User: A tryptophan on the target touches two of the binder's three helices. The target is a phasin domain-containing protein from Sphingobium, possibly just one domain of it.

Target sequence: MIEFIDLGLEMQKRVIEAHEKSLDAAKKSMDGAKAAVAMQQAMADATKANMDMWSKWLSLWGLRK

Starting binder: SNGMREAIMASLDYLAENPPEGMSPEFADEIIEGARKQALYDFRAIDLFPEIANASDDEKQDLFDELESVLADSKTNVADMEAIVAEARS

Predicted structure:
Amino acid sequence: MIEFIDLGLEMQKRVIEAHEKSLDAAKKSMDGAKAAVAMQQAMADATKANMDMWSKWLSLWGLRK
Amino acid sequence: SNGMREAIMASLDYLAENPPEGMSPEFADEIIEGARKQALYDFRAIDLFPEIANASDDEKQDLFDELESVLADSKTNVADMEAIVAEARS
């Protein structure tokens, strides 16, 4: 179903927003830059979860069960 | 880690080479390519933050500009993918 592609796109919008907030923090202070760096593993995990979801759903598309 | 990123890209590359049956090849190509771009933009954004934190003042502005460009391109790609999905629904 196309809905899981939409869910993944909404997830990517939230990832982009988190990167924007991290950039804003990094521009303001060294504490903000440290917080932004500390977020990198969580951001990587979010990307992996989203891409895994997309990959699984796309691979199942042709089965239509 | 490098293993995680390689697994993500390999999975998307496999789908690009083996598009799902029952999905138009053009729709599959566009969505899978969009997903690949998003992964690469996310990886680049992730990598830029340590560089920013370690940069000299002379380098920082260029790195901020690069990250802003990456995020702008990422937003454009999401919008493009939304349009592709919207066309598939009509």

How does this 90-residue minibinder sit?

Model: That tryptophan is W54, part of a largely helical site mixing hydrophobic and polar side chains. All structures and binding outcomes here are model predictions, not experimental findings. Each step makes substitutions in the working design, the best binder so far, and is compared with it.

User: How does binding shift, if at all, with L15->Y + D42->Q?

Model: Predicted binding shifts downward, so the starting binder stays. In helix 1, tyrosine keeps target S55 but trades L58 for S59. In helix 2, aspartate hydrogen-bonds to target Q12 and T47, whereas the longer glutamine bonds to H19 instead. Either change could be responsible.

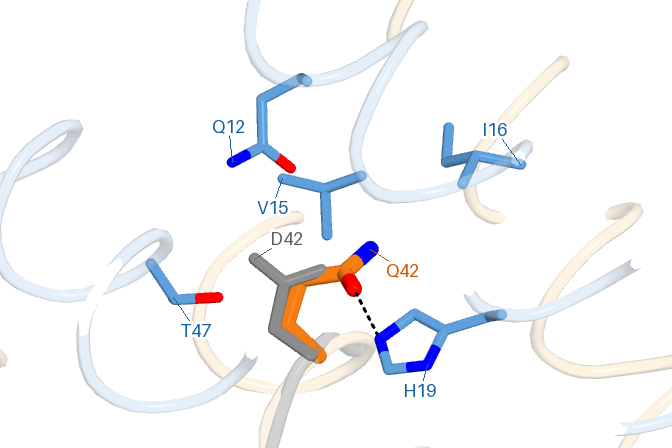
D42->Q near target Q12, H19 and T47, with the old side chain gray, the new one orange and target residues blue. The close-ups each come from a single predicted structure, whose polar contacts are dashed; some don't hold up in repeat predictions, and the text doesn't count them.

User: Would dropping D42->N + R89->K mean missing a better binder?

Model: Yes, it is predicted to bind better and becomes the working design. Asparagine keeps the hydrogen bonds to target Q12 and T47, while binder F43 gains contact with T47. Lysine, in helix 3, preserves arginine's contact with target I2 and salt bridge to D6. A neutral residue may be easier to bury at 42, but neither substitution is tested alone.

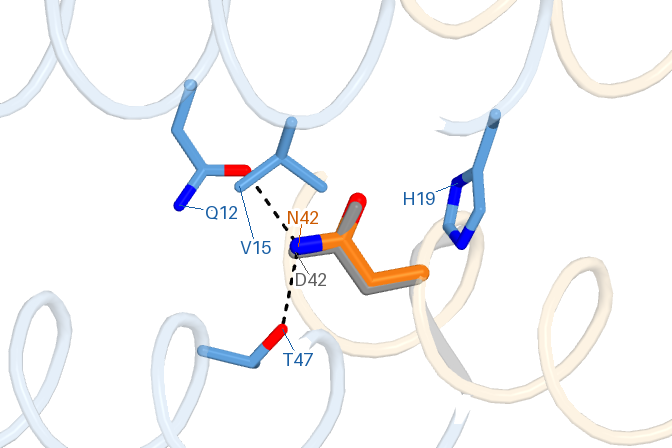
D42->N beside target Q12, V15, H19 and T47.

User: What is the expected outcome of L15->R + N42->L?

Model: Probably much weaker binding. Leucine at 42 touches target V15 and T47 but cannot make asparagine's hydrogen bonds. Arginine at 15 loses target S55 and brings a charge beside hydrophobic L58. Both plausibly hurt.

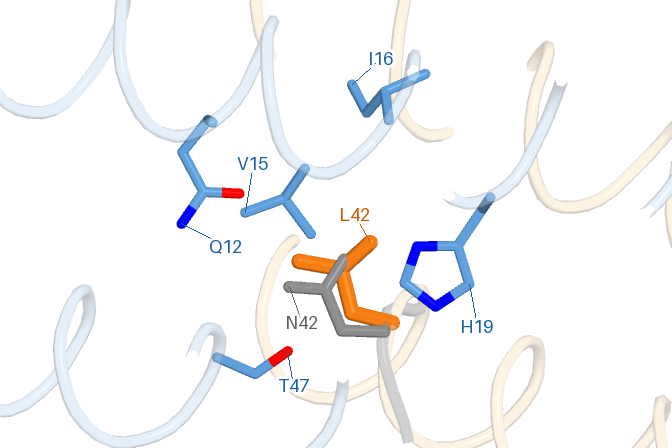
N42->L among target Q12, V15, I16 and T47.

User: Where does A39->T + E82->K land relative to the working design?

Model: Far below it in the predictions. Alanine in helix 2 rests against target M51, while the branched threonine only grazes W54, suggesting little spare room. In helix 3, lysine swaps a salt bridge with target K13 for one with E10, and now lies against the like-charged K13. Binder M81 also loses target W54.

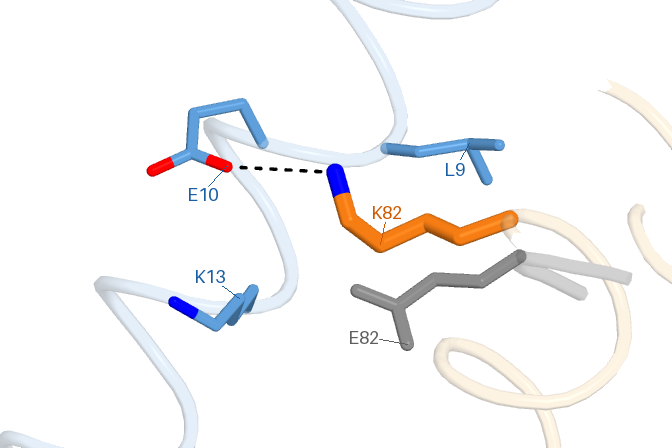
E82->K with target L9, E10 and K13.

User: Does binding shift with E21->D + F43->D?

Model: It shifts sharply downward in the model, and the binder changes pose. Loop residue E21 only brushes target W61 and G62, while F43 lies against T47. Neither aspartate holds a steady contact, and helix 1 loses target K48. Replacing an interface ring with a charge seems the likelier cause.

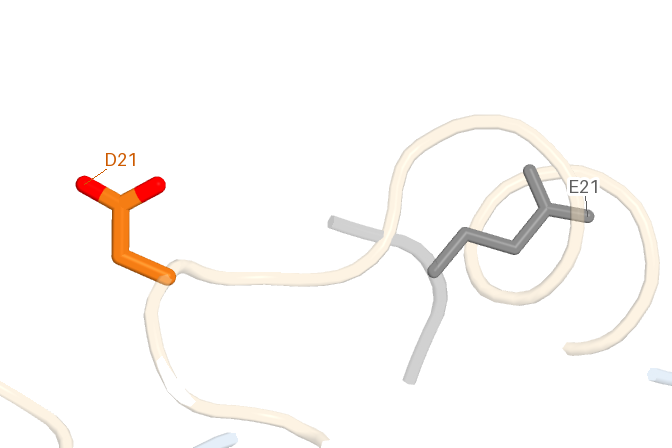
E21->D, with the old binder laid onto the new pose and no target residue close enough to draw.

User: I'm tempted to drop E68->H + S74->T. Would I miss a better binder?

Model: No, predicted binding declines steeply. Both sit in helix 3. Histidine stays against target L23 but loses glutamate's salt bridge to K27, a plausible cost. Threonine keeps serine's contact with target I16 and adds Q12, while several helix 1 contacts disappear.

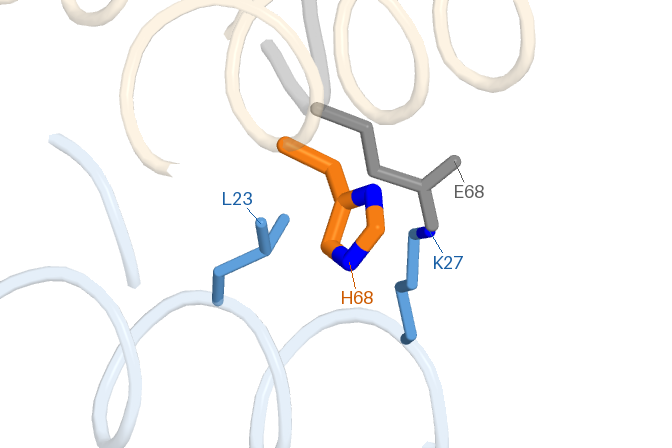
E68->H beside target L23 and K27.

User: What should I expect from A39->S + K75->N?

Model: Probably diminished binding. Serine barely reaches target M51, which alanine sits against. In helix 3, asparagine keeps target I16 but turns lysine's salt bridge with E20 into a hydrogen bond. Both the nonpolar fit and the charge pairing may suffer.

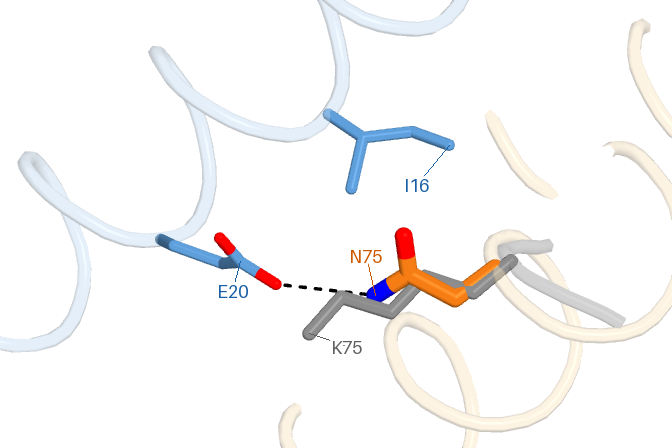
K75->N with target I16 and E20.

User: Where does M23->D + F64->Q land?

Model: Above the working design in predicted binding, so both are carried forward. In the loop, aspartate gives up methionine's contacts with target L58 and W61 for a salt bridge to K65, and binder I31 picks up L58. In helix 3, glutamine keeps target L23 and K27 but loses A26. Polar groups may suit these spots near target lysines, though the credit cannot be divided. Binder S11 loses its hydrogen bond to target S55, so that bond appears dispensable.

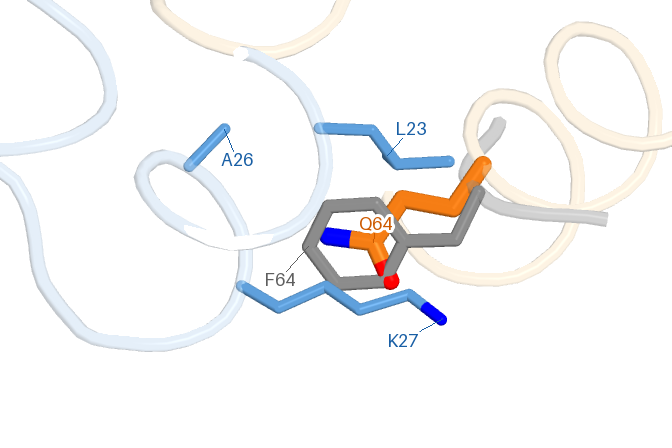
F64->Q beside target L23, A26 and K27.

User: How does binding shift, if at all, with K60->L + L67->M?

Model: Predicted binding stays about the same, and the working design stands. In helix 3, K60 only skims target M30, and leucine makes no lasting contact. Methionine meets target L23 as leucine does, so either hydrophobic side chain seems acceptable at 67.

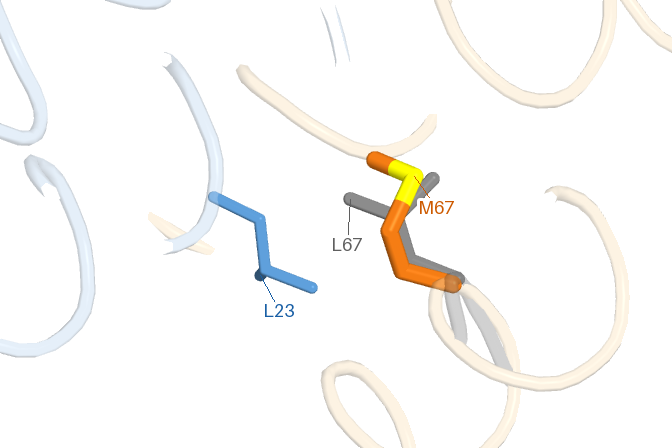
L67->M against target L23.

User: Would leaving out V78->H + A88->V cost me a better binder?

Model: No, binding is predicted to decline. In helix 3, histidine keeps valine's contact with target K13, adds L9 and I16, and hydrogen-bonds to Q12. Valine at 88 loses alanine's faint touch on target I2. Elsewhere, binder F27 loses target I2 and I31 trades L58 for W54 and W57, so the larger ring may gain its contacts by disturbing the fit.

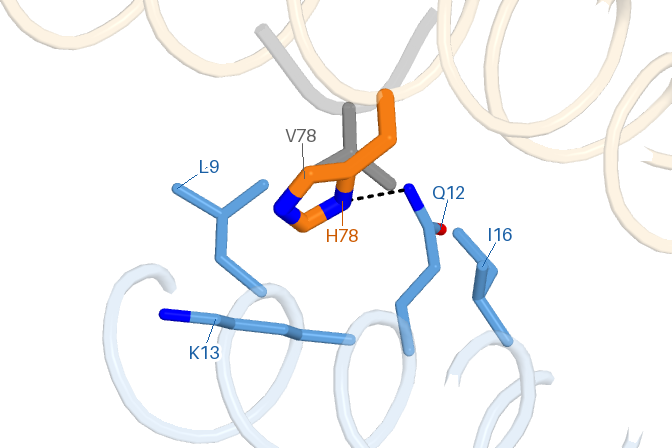
V78->H among target L9, Q12, K13 and I16.

User: What is the expected outcome of I8->W + G22->V?

Model: Probably a large loss of binding. In helix 1, tryptophan keeps isoleucine's contacts with target K48 and M51 and adds T47. Valine loses the loop glycine's light touch on target W61 and G62, and binder P20 loses W61 too. The ring may be too bulky, or the loop may need glycine's flexibility.

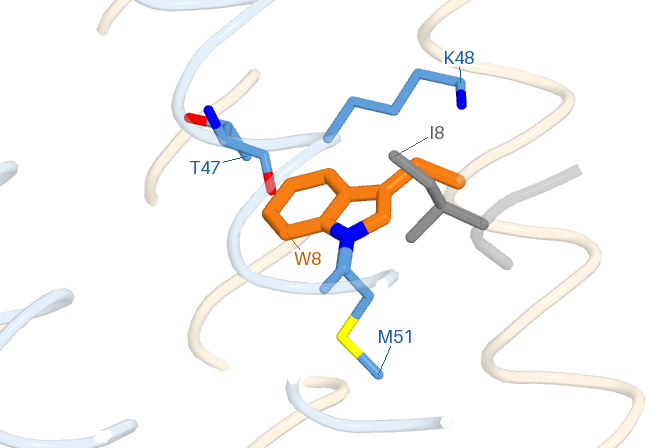
I8->W near target T47, K48 and M51.

User: Where does F27->Y + F49->Y land?

Model: Far below the working design, by prediction. Both are in helix 2. F27 nestles against target I2, W57 and W61, but tyrosine just grazes W61. At 49, tyrosine hydrogen-bonds to target H19 and gains M43, yet loses L23 and Q40. Binder N42 also loses its bond to target T47. The added hydroxyls may fit poorly in these largely hydrophobic spots.

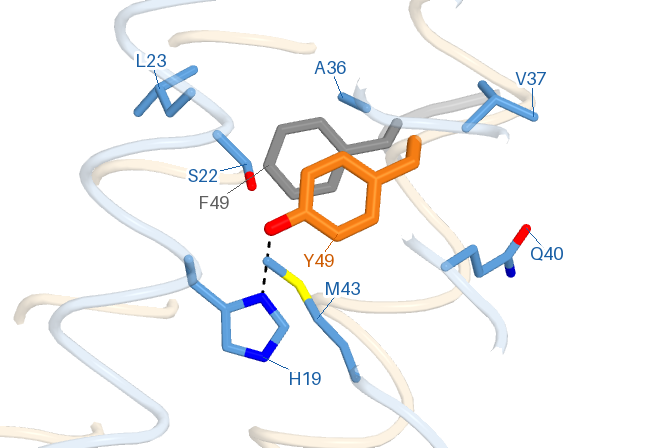
F49->Y among target H19, S22, L23, A36, V37, Q40 and M43.

User: Which way does binding shift, if any, with F27->I + N42->Y?

Model: Steeply downward in the model. Isoleucine holds none of phenylalanine's contacts. Tyrosine at 42 hydrogen-bonds to target Q12, including its backbone, and reaches V15 and I16, but abandons T47. Alongside the glutamine and leucine variants, this suggests that 42 suits a short polar residue bonding to both Q12 and T47.

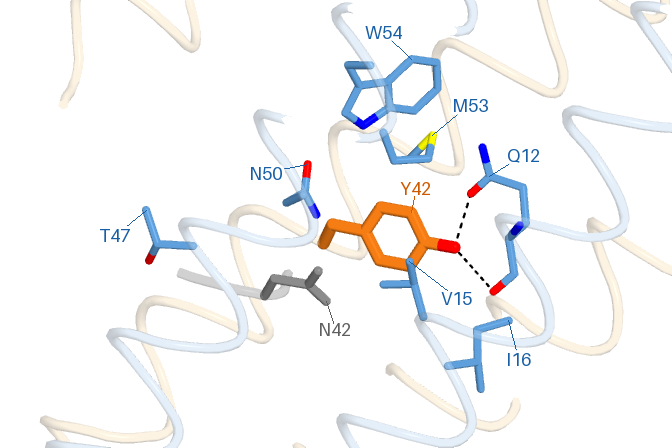
N42->Y with target Q12, V15, I16, T47 and W54.

User: If I drop D23->M + I31->H, do I miss a better binder?

Model: No, predicted binding falls a long way. Restoring methionine removes the salt bridge to target K65 without recovering its earlier contacts, and it only brushes I5. In helix 2, histidine keeps target I5 but exchanges L58 for W57 and W61, perhaps placing too polar a ring in a hydrophobic patch.

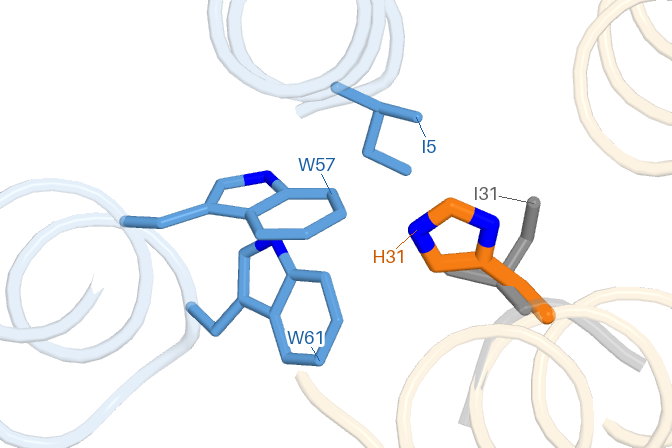
I31->H near target I5, W57 and W61, with the old binder laid onto the new pose.

User: What should I expect from P20->W + A45->Y?

Model: Probably much diminished binding. In the loop, tryptophan keeps proline's contact with target W61 and adds G62. In helix 2, tyrosine meets target H19 as alanine does. These local contacts don't explain the drop, though binder L15 loses target S55 and I31 loses L58, possibly through crowding or a changed loop shape.

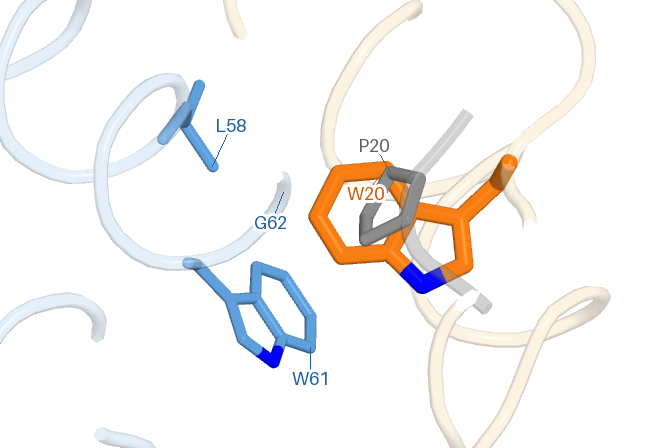
P20->W near target L58, W61 and G62, with the old binder laid onto the new pose.

User: Where does F43->L + P50->Y land?

Model: Far below the working design in predicted binding. In helix 2, leucine loses phenylalanine's contact with target T47, while tyrosine keeps proline's contact with V37 and adds Q40. Helix 1 gains contacts, but binder F27 loses target I2 and I31 loses L58. As with aspartate at 43, losing the ring may matter, though removing proline could also reshape the helix.

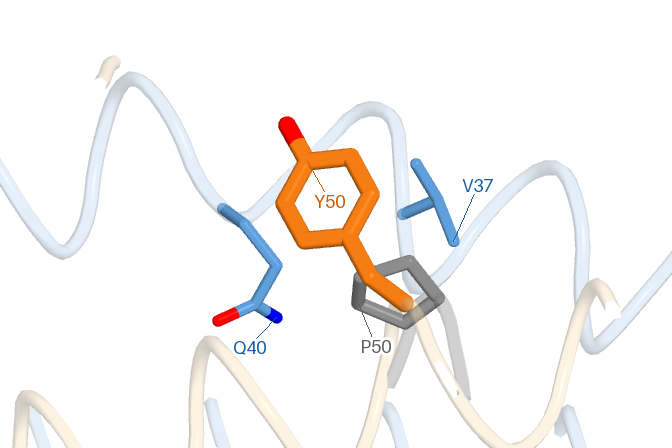
P50->Y beside target V37 and Q40.

User: Which design comes out best overall?

Model: The one carrying D42->N + R89->K and M23->D + F64->Q. It is predicted to bind far better than the start, with a confidently modelled interface.

Final sequence: SNGMREAIMASLDYLAENPPEGDSPEFADEIIEGARKQALYNFRAIDLFPEIANASDDEKQDLQDELESVLADSKTNVADMEAIVAEAKS

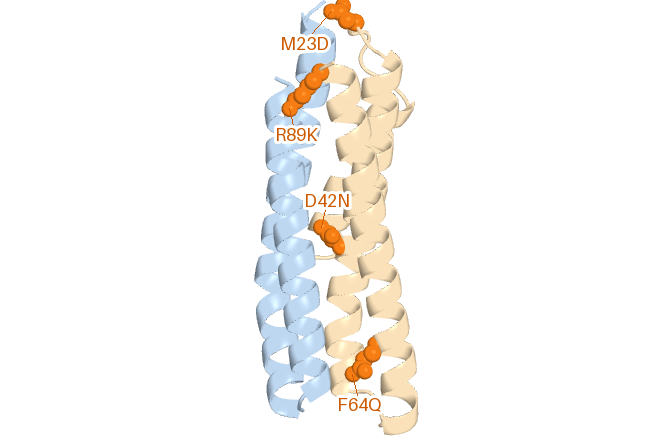
The whole final complex, with the target pale blue, the binder pale orange and side chains that differ from the start as orange spheres.

User: What does this target want from a binder?

Model: The predictions favor a close hydrophobic fit with well-placed polar partners, although paired substitutions make each preference an inference. Binder helix 2 carries much of the interface. It suits phenylalanine at 27 against target I2, W57 and W61, at 43 against T47, and at 49 between H19, L23 and V37. Binder I31 and L15 cover target L58, small A39 and I8 meet M51, and A35 and M81 flank W54.

Position 42 favors a short polar side chain, asparagine in the best design, bonding to target Q12 and T47. Complementary charges pair binder D23 with target K65, E68 with K27, K75 with E20, E82 with K13, and K89 with D6. Position 64 accepts glutamine, and 67 takes leucine or methionine.

The predictions argue against breaking those salt bridges, replacing those phenylalanines, or putting bulky rings at binder positions 8, 20, 42, 45, 50 and 78, where extra local contact repeatedly fails to bring better predicted binding.